The target was a universal stress protein.

Target sequence: MSYQNILVPVDGSDISFSALKHAASIAKALGSKVTAISVVADDPFAAADFYYSPDMLKEYIKEAVKSAEEALEKAKKIAEEAGVQIETQVVRNAVSAETVTQTADSLKTDLIVMGSHGRKGFQKFFLGSFAQDVLGQTQIPVLIVKQ

Starting binder sequence: EPEEILMEFEYRGRYLVFVKRGDNYIIRILDISGPDPKLLEYVKAPATDKNLRNAKVLFEVLKEMIIAQ

Predicted structure:
């Protein structure tokens, strides 16, 4: 059976929710399992030019995880409105195409569905280039939603 | 690079096309209701026998979704 395991990266942007809705529609038609993921870095300041305390890092990660969980909860509601139950997962790893492709491999993903651009907090780093990096790093079919 | 059209479908201003381009299979959905076509979404996969079969299945799903809109 084709496209049994669909992976949808969600970053809280409208386009990522459009991608999730589209994936849910495909999954309803094919009986597929959908997993929505939101990536939260373990050390978001690893390349930063400034020092920060362990408490500052802990609080930043706490808020990032909360934001990821809110995005995934919205994704779950959107899928439920389409009649599809989805799995959700916060992935603690670098915010990168490699994290997406590694997660896809571990979940035995056979279709990645994602938006053409990313969340506003990292817009310059995720607009087009993130989707392009995923397309370049995997042999898994990728569906790009542009609107 | 030249594209070989394998399947296509048009319905109420939406154009769905499945092509082979080089070593890749591509499916596109375009909004052609206005003067300038807009790309709404696309699928890219390596052009393997498995992906040919899977792309045909996905094409039919996308066709049904377009009709249902």
């Amino acid at each position: 059976m084709s496209y049994q395991n669909i992976l949808v990266p969600v970053d809280g942007s409208d386009i990522s929710f459009s991608a999730l809705k589209h994936a849910a529609s495909i999954a309803k038609a094919l009986g597929s399992k959908v997993t929505a993921i939101s990536v939260v870095a373990d050390d978001p300041f690893a390349a930063a030019d400034f020092y920060y305390s362990p408490d500052m890092l802990k609080e930043y990660i706490k808020e990032a995880v909360k934001s990821a969980e809110e995005a995934l909860e919205k994704a779950k509601k959107i899928a439920e409105e389409a009649g599809v139950q989805i799995e959700t997962q916060v992935v603690r790893n670098a915010v990168s195409a490699e994290t997406v492709t590694q997660t896809a491999d571990s979940l035995k993903t056979d279709l990645i569905v994602m938006g053409s651009h990313g969340r506003k907090g990292f817009q310059k780093f995720f607009l087009g280039s993130f989707a392009q990096d995923v397309l370049g790093q995997t042999q898994i079919p990728v569906l790009i939603v542009k609107q | 690079e030249p594209e070989e059209i394998l399947m296509e479908f048009e319905y109420r201003g939406r154009y769905l096309v499945f092509v082979k381009r080089g070593d890749n299979y591509i499916i596109r959905i375009l909004d052609i209701s206005g003067p300038d076509p807009k790309l709404l979404e696309y699928v890219k996969a390596p052009a393997t026998d498995k992906n040919l079969r899977n792309a045909k299945v996905l094409f039919e799903v996308l066709k049904e979704m377009i009709i249902a809109q």

Every structure and binding outcome here was computed, and none was tested by experiment.

## Trial 1: N54L

Relative to the starting design, N54L was predicted to bind far worse. In the binder's helix, N54 had hydrogen-bonded to target S2 and rested against S2 and Y3. Leucine's side chain cannot make that bond, which may explain the loss, though the variant could not be placed reliably on the target.

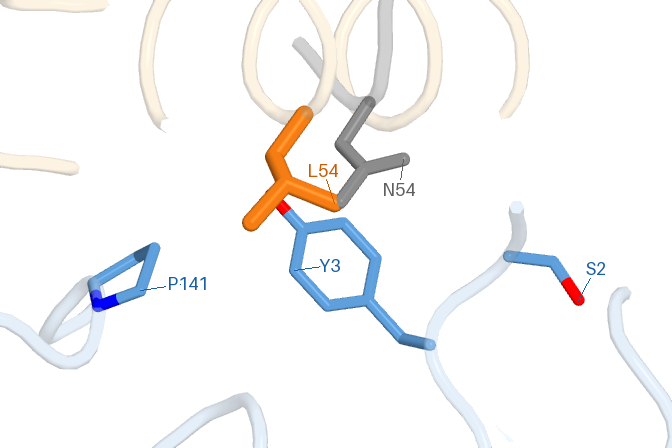
N54L beside target S2, Y3 and P141, with the old side chain gray, the new one orange and target residues blue. The close-ups each come from a single predicted structure, whose polar contacts are dashed; the text follows the consensus of the predictions, so the two can differ.

## Trial 2: P46L and L58V

Next came P46L with L58V, and predicted binding worsened sharply. P46, in the binder's fourth strand, had touched target Q139, while L58, in its helix, lay against target Y3 and I26. No dependable complex emerged. The shorter valine may have fallen short of that hydrophobic patch, but either mutation could have been responsible.

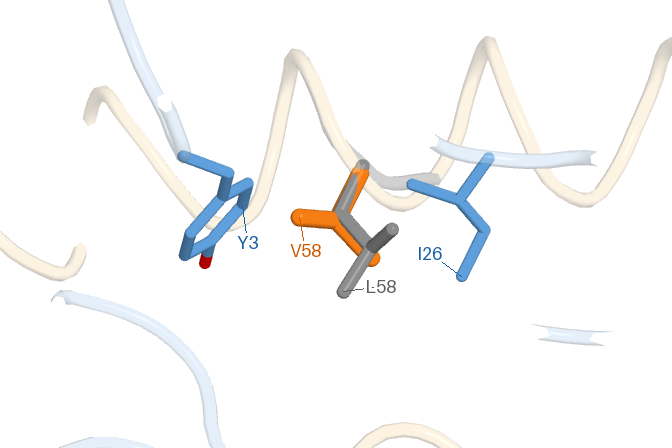
L58V laid onto the earlier design's pose, with target Y3 and I26.

## Trial 3: Y42R and L58Y

Under Y42R and L58Y, computed affinity went down steeply. Binder Y42 had paired its backbone with target I144 and packed against it. Arginine brought charge to that nonpolar neighbor, and tyrosine may have crowded the space by target Y3 and I26. With two mutations and an uncertain pose, both explanations remained guesses.

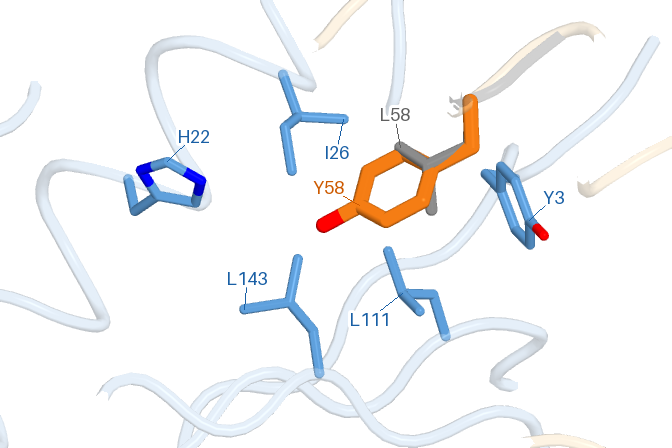
L58Y overlaid on the earlier design's pose, among target Y3, H22, I26, L111 and L143.

## Trial 4: L62F

With L62F, the binder was expected to grip the target less well. Its helix residue L62 had only grazed target H22, and the variant found no convincing placement. So faint a contact explained little, although a rigid aromatic ring may have been hard to accommodate there.

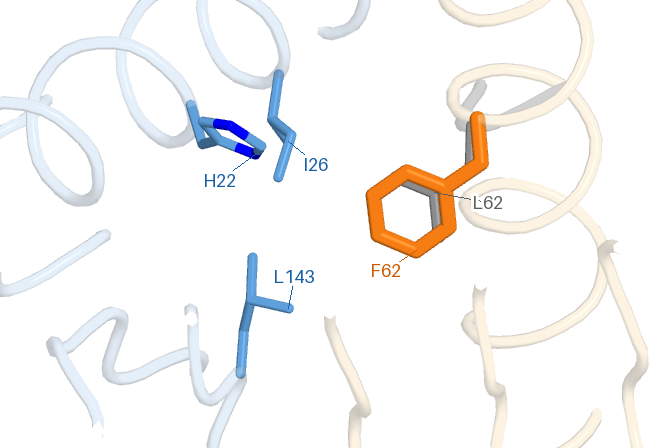
L62F near target H22, I26 and L143.

## Trial 5: V57K

Swapping in V57K left a weaker predicted binder. V57 had sat on the binder's helix against target S2. A long, charged lysine was perhaps a poor substitute for compact, nonpolar valine, but the new complex was too uncertain to inspect.

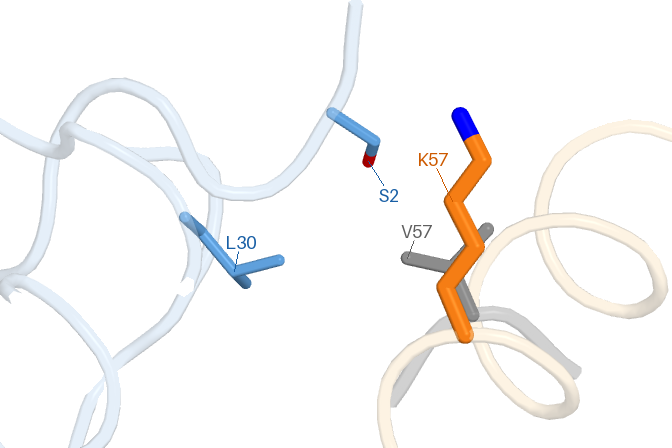
V57K with target S2 and L30.

## Trial 6: E41N

Relative to the working design, still the starting sequence, E41N was predicted to bind worse. On the binder's fourth strand, E41 had both hydrogen-bonded to target H22 and packed against it. Asparagine kept the bond but lost the packing, and binder M65 lost touch with H22 as well. Glutamate's reach, and possibly its charge, seemed to matter.

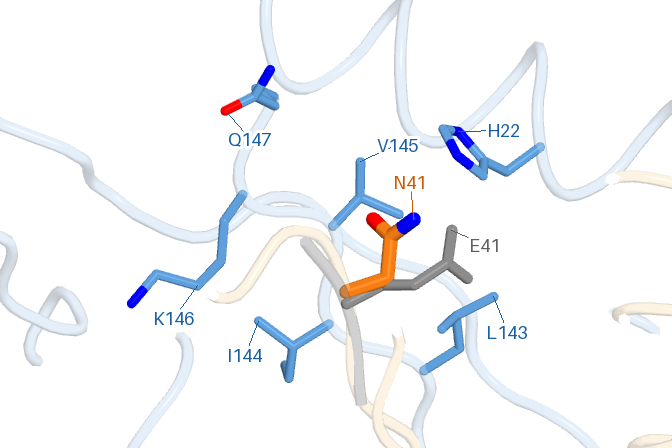
E41N with target H22 and the stretch from L143 to Q147.

## Trial 7: K44Q

The next mutation was K44Q, and predicted binding improved greatly. At this position in the binder's fourth strand, lysine and glutamine alike leaned on target L135 and paired backbones with target V142, so the contacts did not explain the gain. One possibility was that a neutral side chain sat more comfortably than a positive one beside those hydrophobic residues. This variant became the working design.

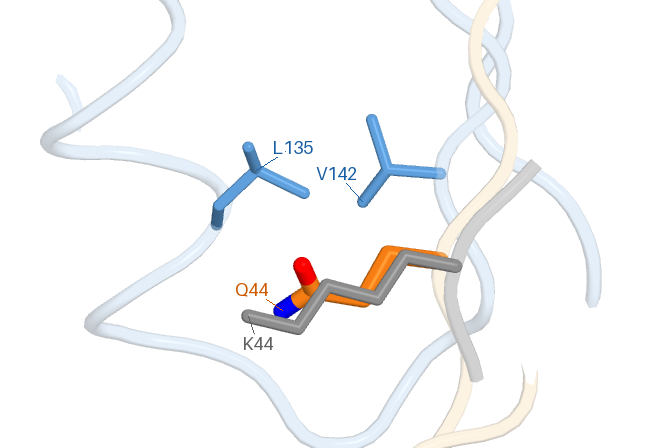
K44Q beside target L135 and V142.

## Trial 8: N54S

Under N54S, modelled affinity fell a long way. In the working design, N54 touched target S2 and Y3, hydrogen-bonding to S2 and, through its own backbone, to Y3. Serine preserved the interactions with Y3 but lost those with S2. It was still polar, but apparently too short to bridge the gap.

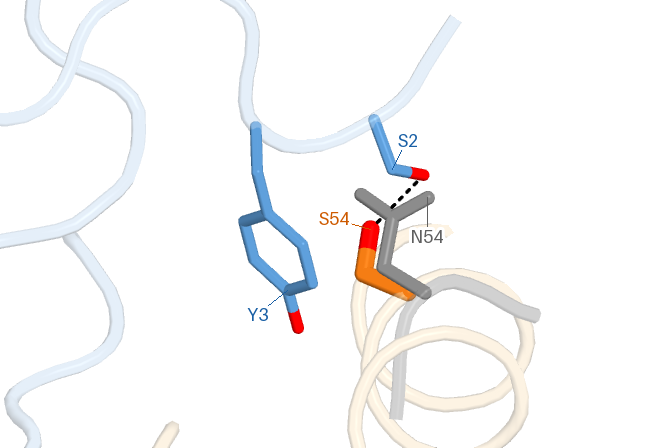
N54S beside target S2 and Y3.

## Trial 9: P46H

With P46H, the binder's predicted grip loosened. Histidine retained proline's contact with target Q139 and even added a hydrogen bond to it, so the contacts offered no clear reason. Proline's ring restricts the backbone, and that rigidity may have been worth more than a bond that had to compete with water.

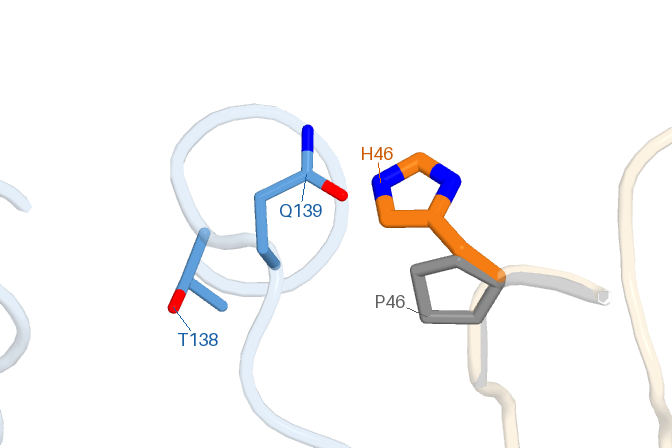
P46H near target T138 and Q139.

## Trial 10: Y42S

Swapping in Y42S made for a much weaker binder in the prediction. Binder Y42 had shared a backbone hydrogen bond with target I144, and the variant had no trustworthy pose. Serine can make the same bond in principle, so I suspect the side chain mattered: tyrosine favors strands and covers far more nonpolar surface.

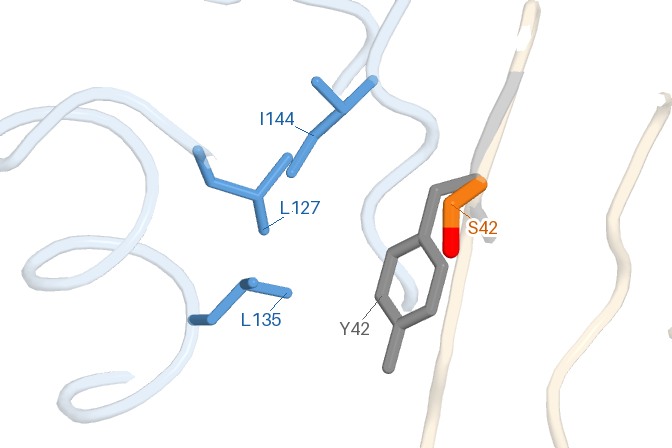
Y42S superimposed on the earlier design's pose, with target L127, L135 and I144.

## Trial 11: E41D

Relative to the working design, E41D was expected to bind far worse. Aspartate still hydrogen-bonded to target H22 but no longer packed against it, just as asparagine had behaved. This time the charge was preserved and the side chain was simply one carbon shorter, which pointed to reach as the important property.

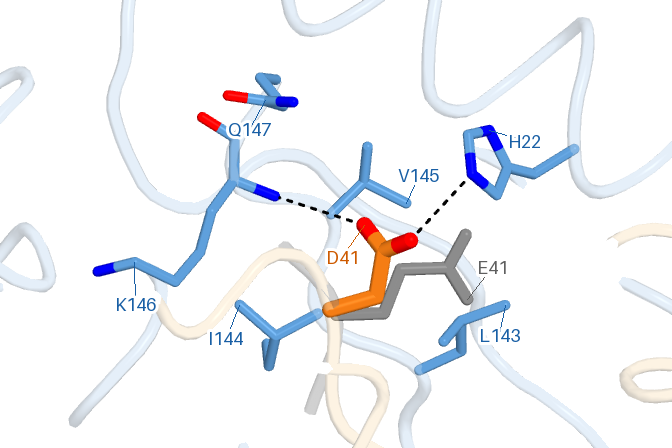
E41D with target H22 and residues L143 through Q147.

## Trial 12: P37I and Q44K

Then came P37I with Q44K, and computed binding worsened greatly. Binder position 37, in a loop, had no lasting target contact in either form. Lysine kept glutamine's contacts with target L135 and V142, and binder Y42 gained a contact with L135. Given the earlier comparison at position 44, the return to lysine could have accounted for the drop by itself.

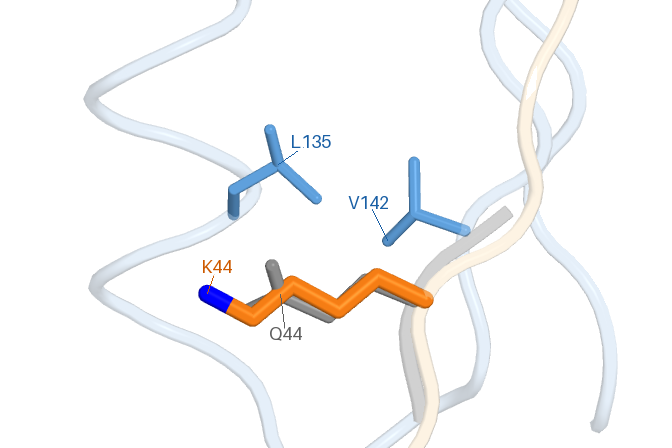
Q44K beside target L135 and V142.

## Trial 13: L40Q and V43N

Under L40Q and V43N, predicted affinity plunged. Both lay in the binder's fourth strand, where L40 had paired backbones with target K146 and V43 had nestled against target L143. How the variant would sit was unclear. Polar amides may have weakened the hydrophobic packing or the strand itself, but their effects could not be separated.

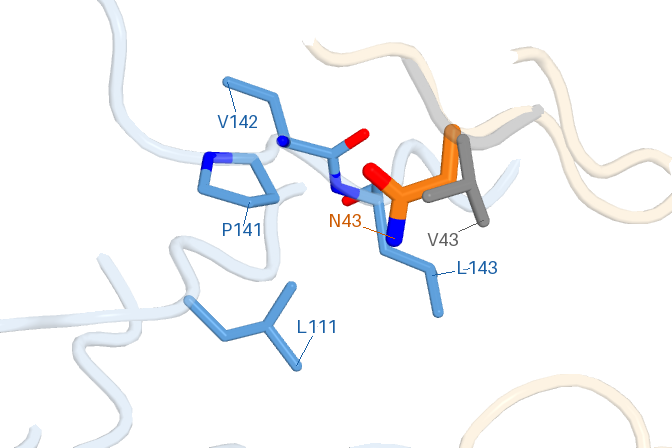
V43N laid onto the earlier design's pose, with target L111, P141, V142 and L143.

## Trial 14: L40V and M65A

With L40V and M65A, the modelled grip was far weaker. Binder L40 had bonded to the backbone of target K146, while M65 had stretched from the binder's helix across target H22, S25 and I26. Alanine could hardly span that surface, making it a plausible cause, but no reliable pose emerged and neither mutation was tried alone.

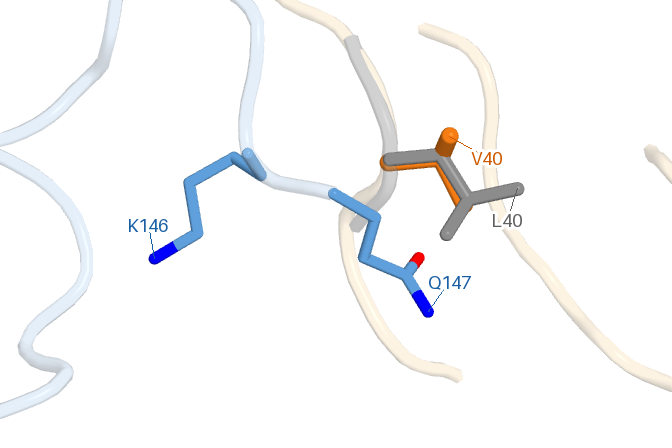
L40V beside target K146 and Q147.

## Trial 15: N54L

Swapping in N54L, now alongside Q44, left a far weaker predicted binder. Leucine still touched target S2 and Y3 and kept the backbone bond to Y3, but the hydrogen bond to S2 was gone, and binder V61 lost target A29. Binder E41 gained contact with target L143, and binder N51 bonded to the backbone of target Q139. Those additions apparently could not compensate.

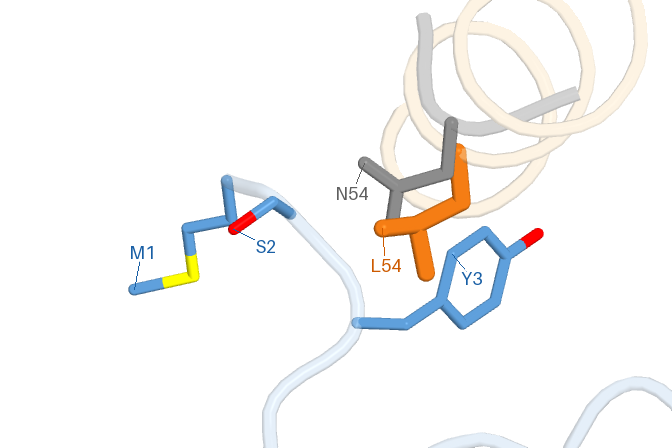
N54L with target M1, S2 and Y3.

## Trial 16: L62I

Relative to the working design, L62I was predicted to bind far worse. Binder L62 had scarcely brushed target H22, yet its isomer left the binding arrangement unresolved. Isoleucine branches close to the backbone and suits helices less well, so this position may have mattered chiefly for the binder's own shape.

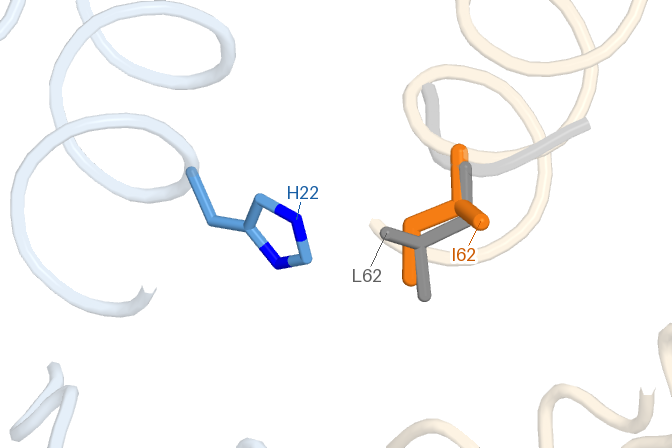
L62I near target H22.

## Trial 17: E8Q and S33T

Here the mutations were E8Q and S33T, and predicted binding improved. Neither position 8, in the binder's first strand, nor position 33, in one of its loops, touched the target consistently before or after. The contacts therefore gave no explanation. An indirect effect on charge or folding was possible, and neither mutation could be credited alone. Both joined Q44 in the working design.

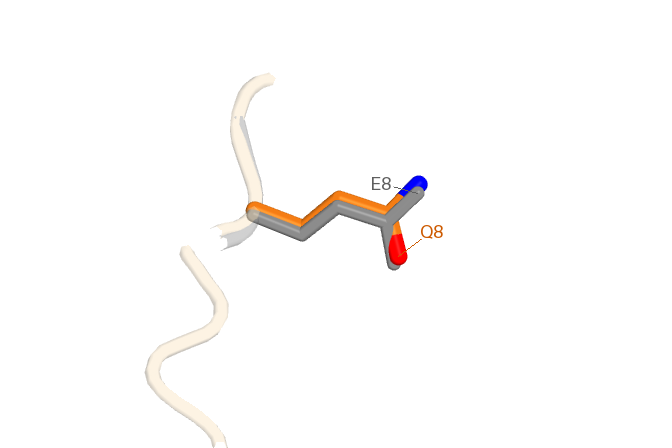
E8Q, with no target residue close enough to be drawn.

## Trial 18: E41D and Y42I

Under E41D and Y42I, expected affinity dropped sharply. Isoleucine preserved tyrosine's backbone bond and packing with target I144. Aspartate again kept the hydrogen bond to target H22 while losing the packing, and binder M65 lost target I26. E41D had already been very costly alone, so this said little about isoleucine.

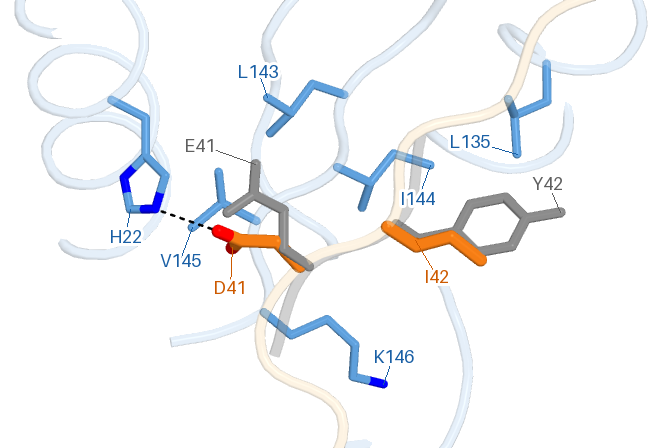
E41D and Y42I with target H22, L135 and L143 through K146.

## Trial 19: N54M

With N54M, the binder was predicted to grip less firmly. Methionine kept the backbone bond and packing with target Y3 and reached target D110, but gave up target S2. Elsewhere, binder Y42 gained target K146, binder N51 engaged target Q139 and P141, and binder V61 lost target A29. As with serine and leucine, the missing hydrogen bond to S2 was a likely cause.

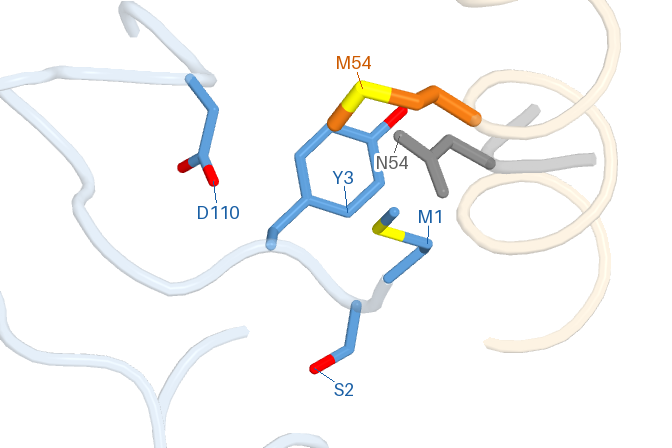
N54M among target M1, S2, Y3 and D110.

## What the predictions favored

The best design of the series carried E8Q, S33T and K44Q. Its interface was modelled with confidence, and it was predicted to bind far better than the start.

Final binder sequence: EPEEILMQFEYRGRYLVFVKRGDNYIIRILDITGPDPKLLEYVQAPATDKNLRNAKVLFEVLKEMIIAQ

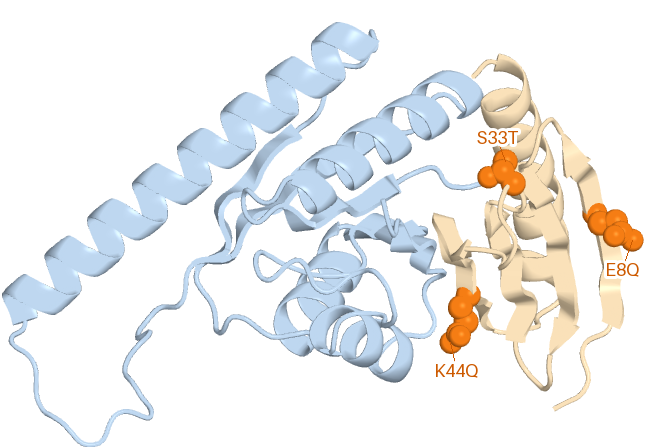
The whole final complex, with the target pale blue, the binder pale orange and the side chains changed by E8Q, S33T and K44Q as orange spheres.

So what did this target want? First, the predictions favored a binder strand that paired with its backbone, joining binder positions 40, 42 and 44 to target K146, I144 and V142. Along that strand, they preferred glutamate at 41, long enough to both bond to and lie against target H22, and neutral glutamine over lysine at 44, beside target L135. Tyrosine fared better than serine at 42, and proline better than histidine at 46.

Second, they favored a binder helix with asparagine at 54, bonded to target S2, along with valine at 57 and leucine at 62. Binder L58, V61 and M65 supplied a hydrophobic surface around target I26, while the strand's V43 covered target L143. The case for those residues was less direct, since V61 was never varied and the others changed only in pairs.

The predictions argued against shortening binder position 41, giving up the side-chain hydrogen bond at 54, putting lysine at 44 or 57, or reshaping 62. They also gave reason to distrust substitutions that merely looked conservative, since removing one carbon or moving one branch was enough to cause a large loss in predicted binding.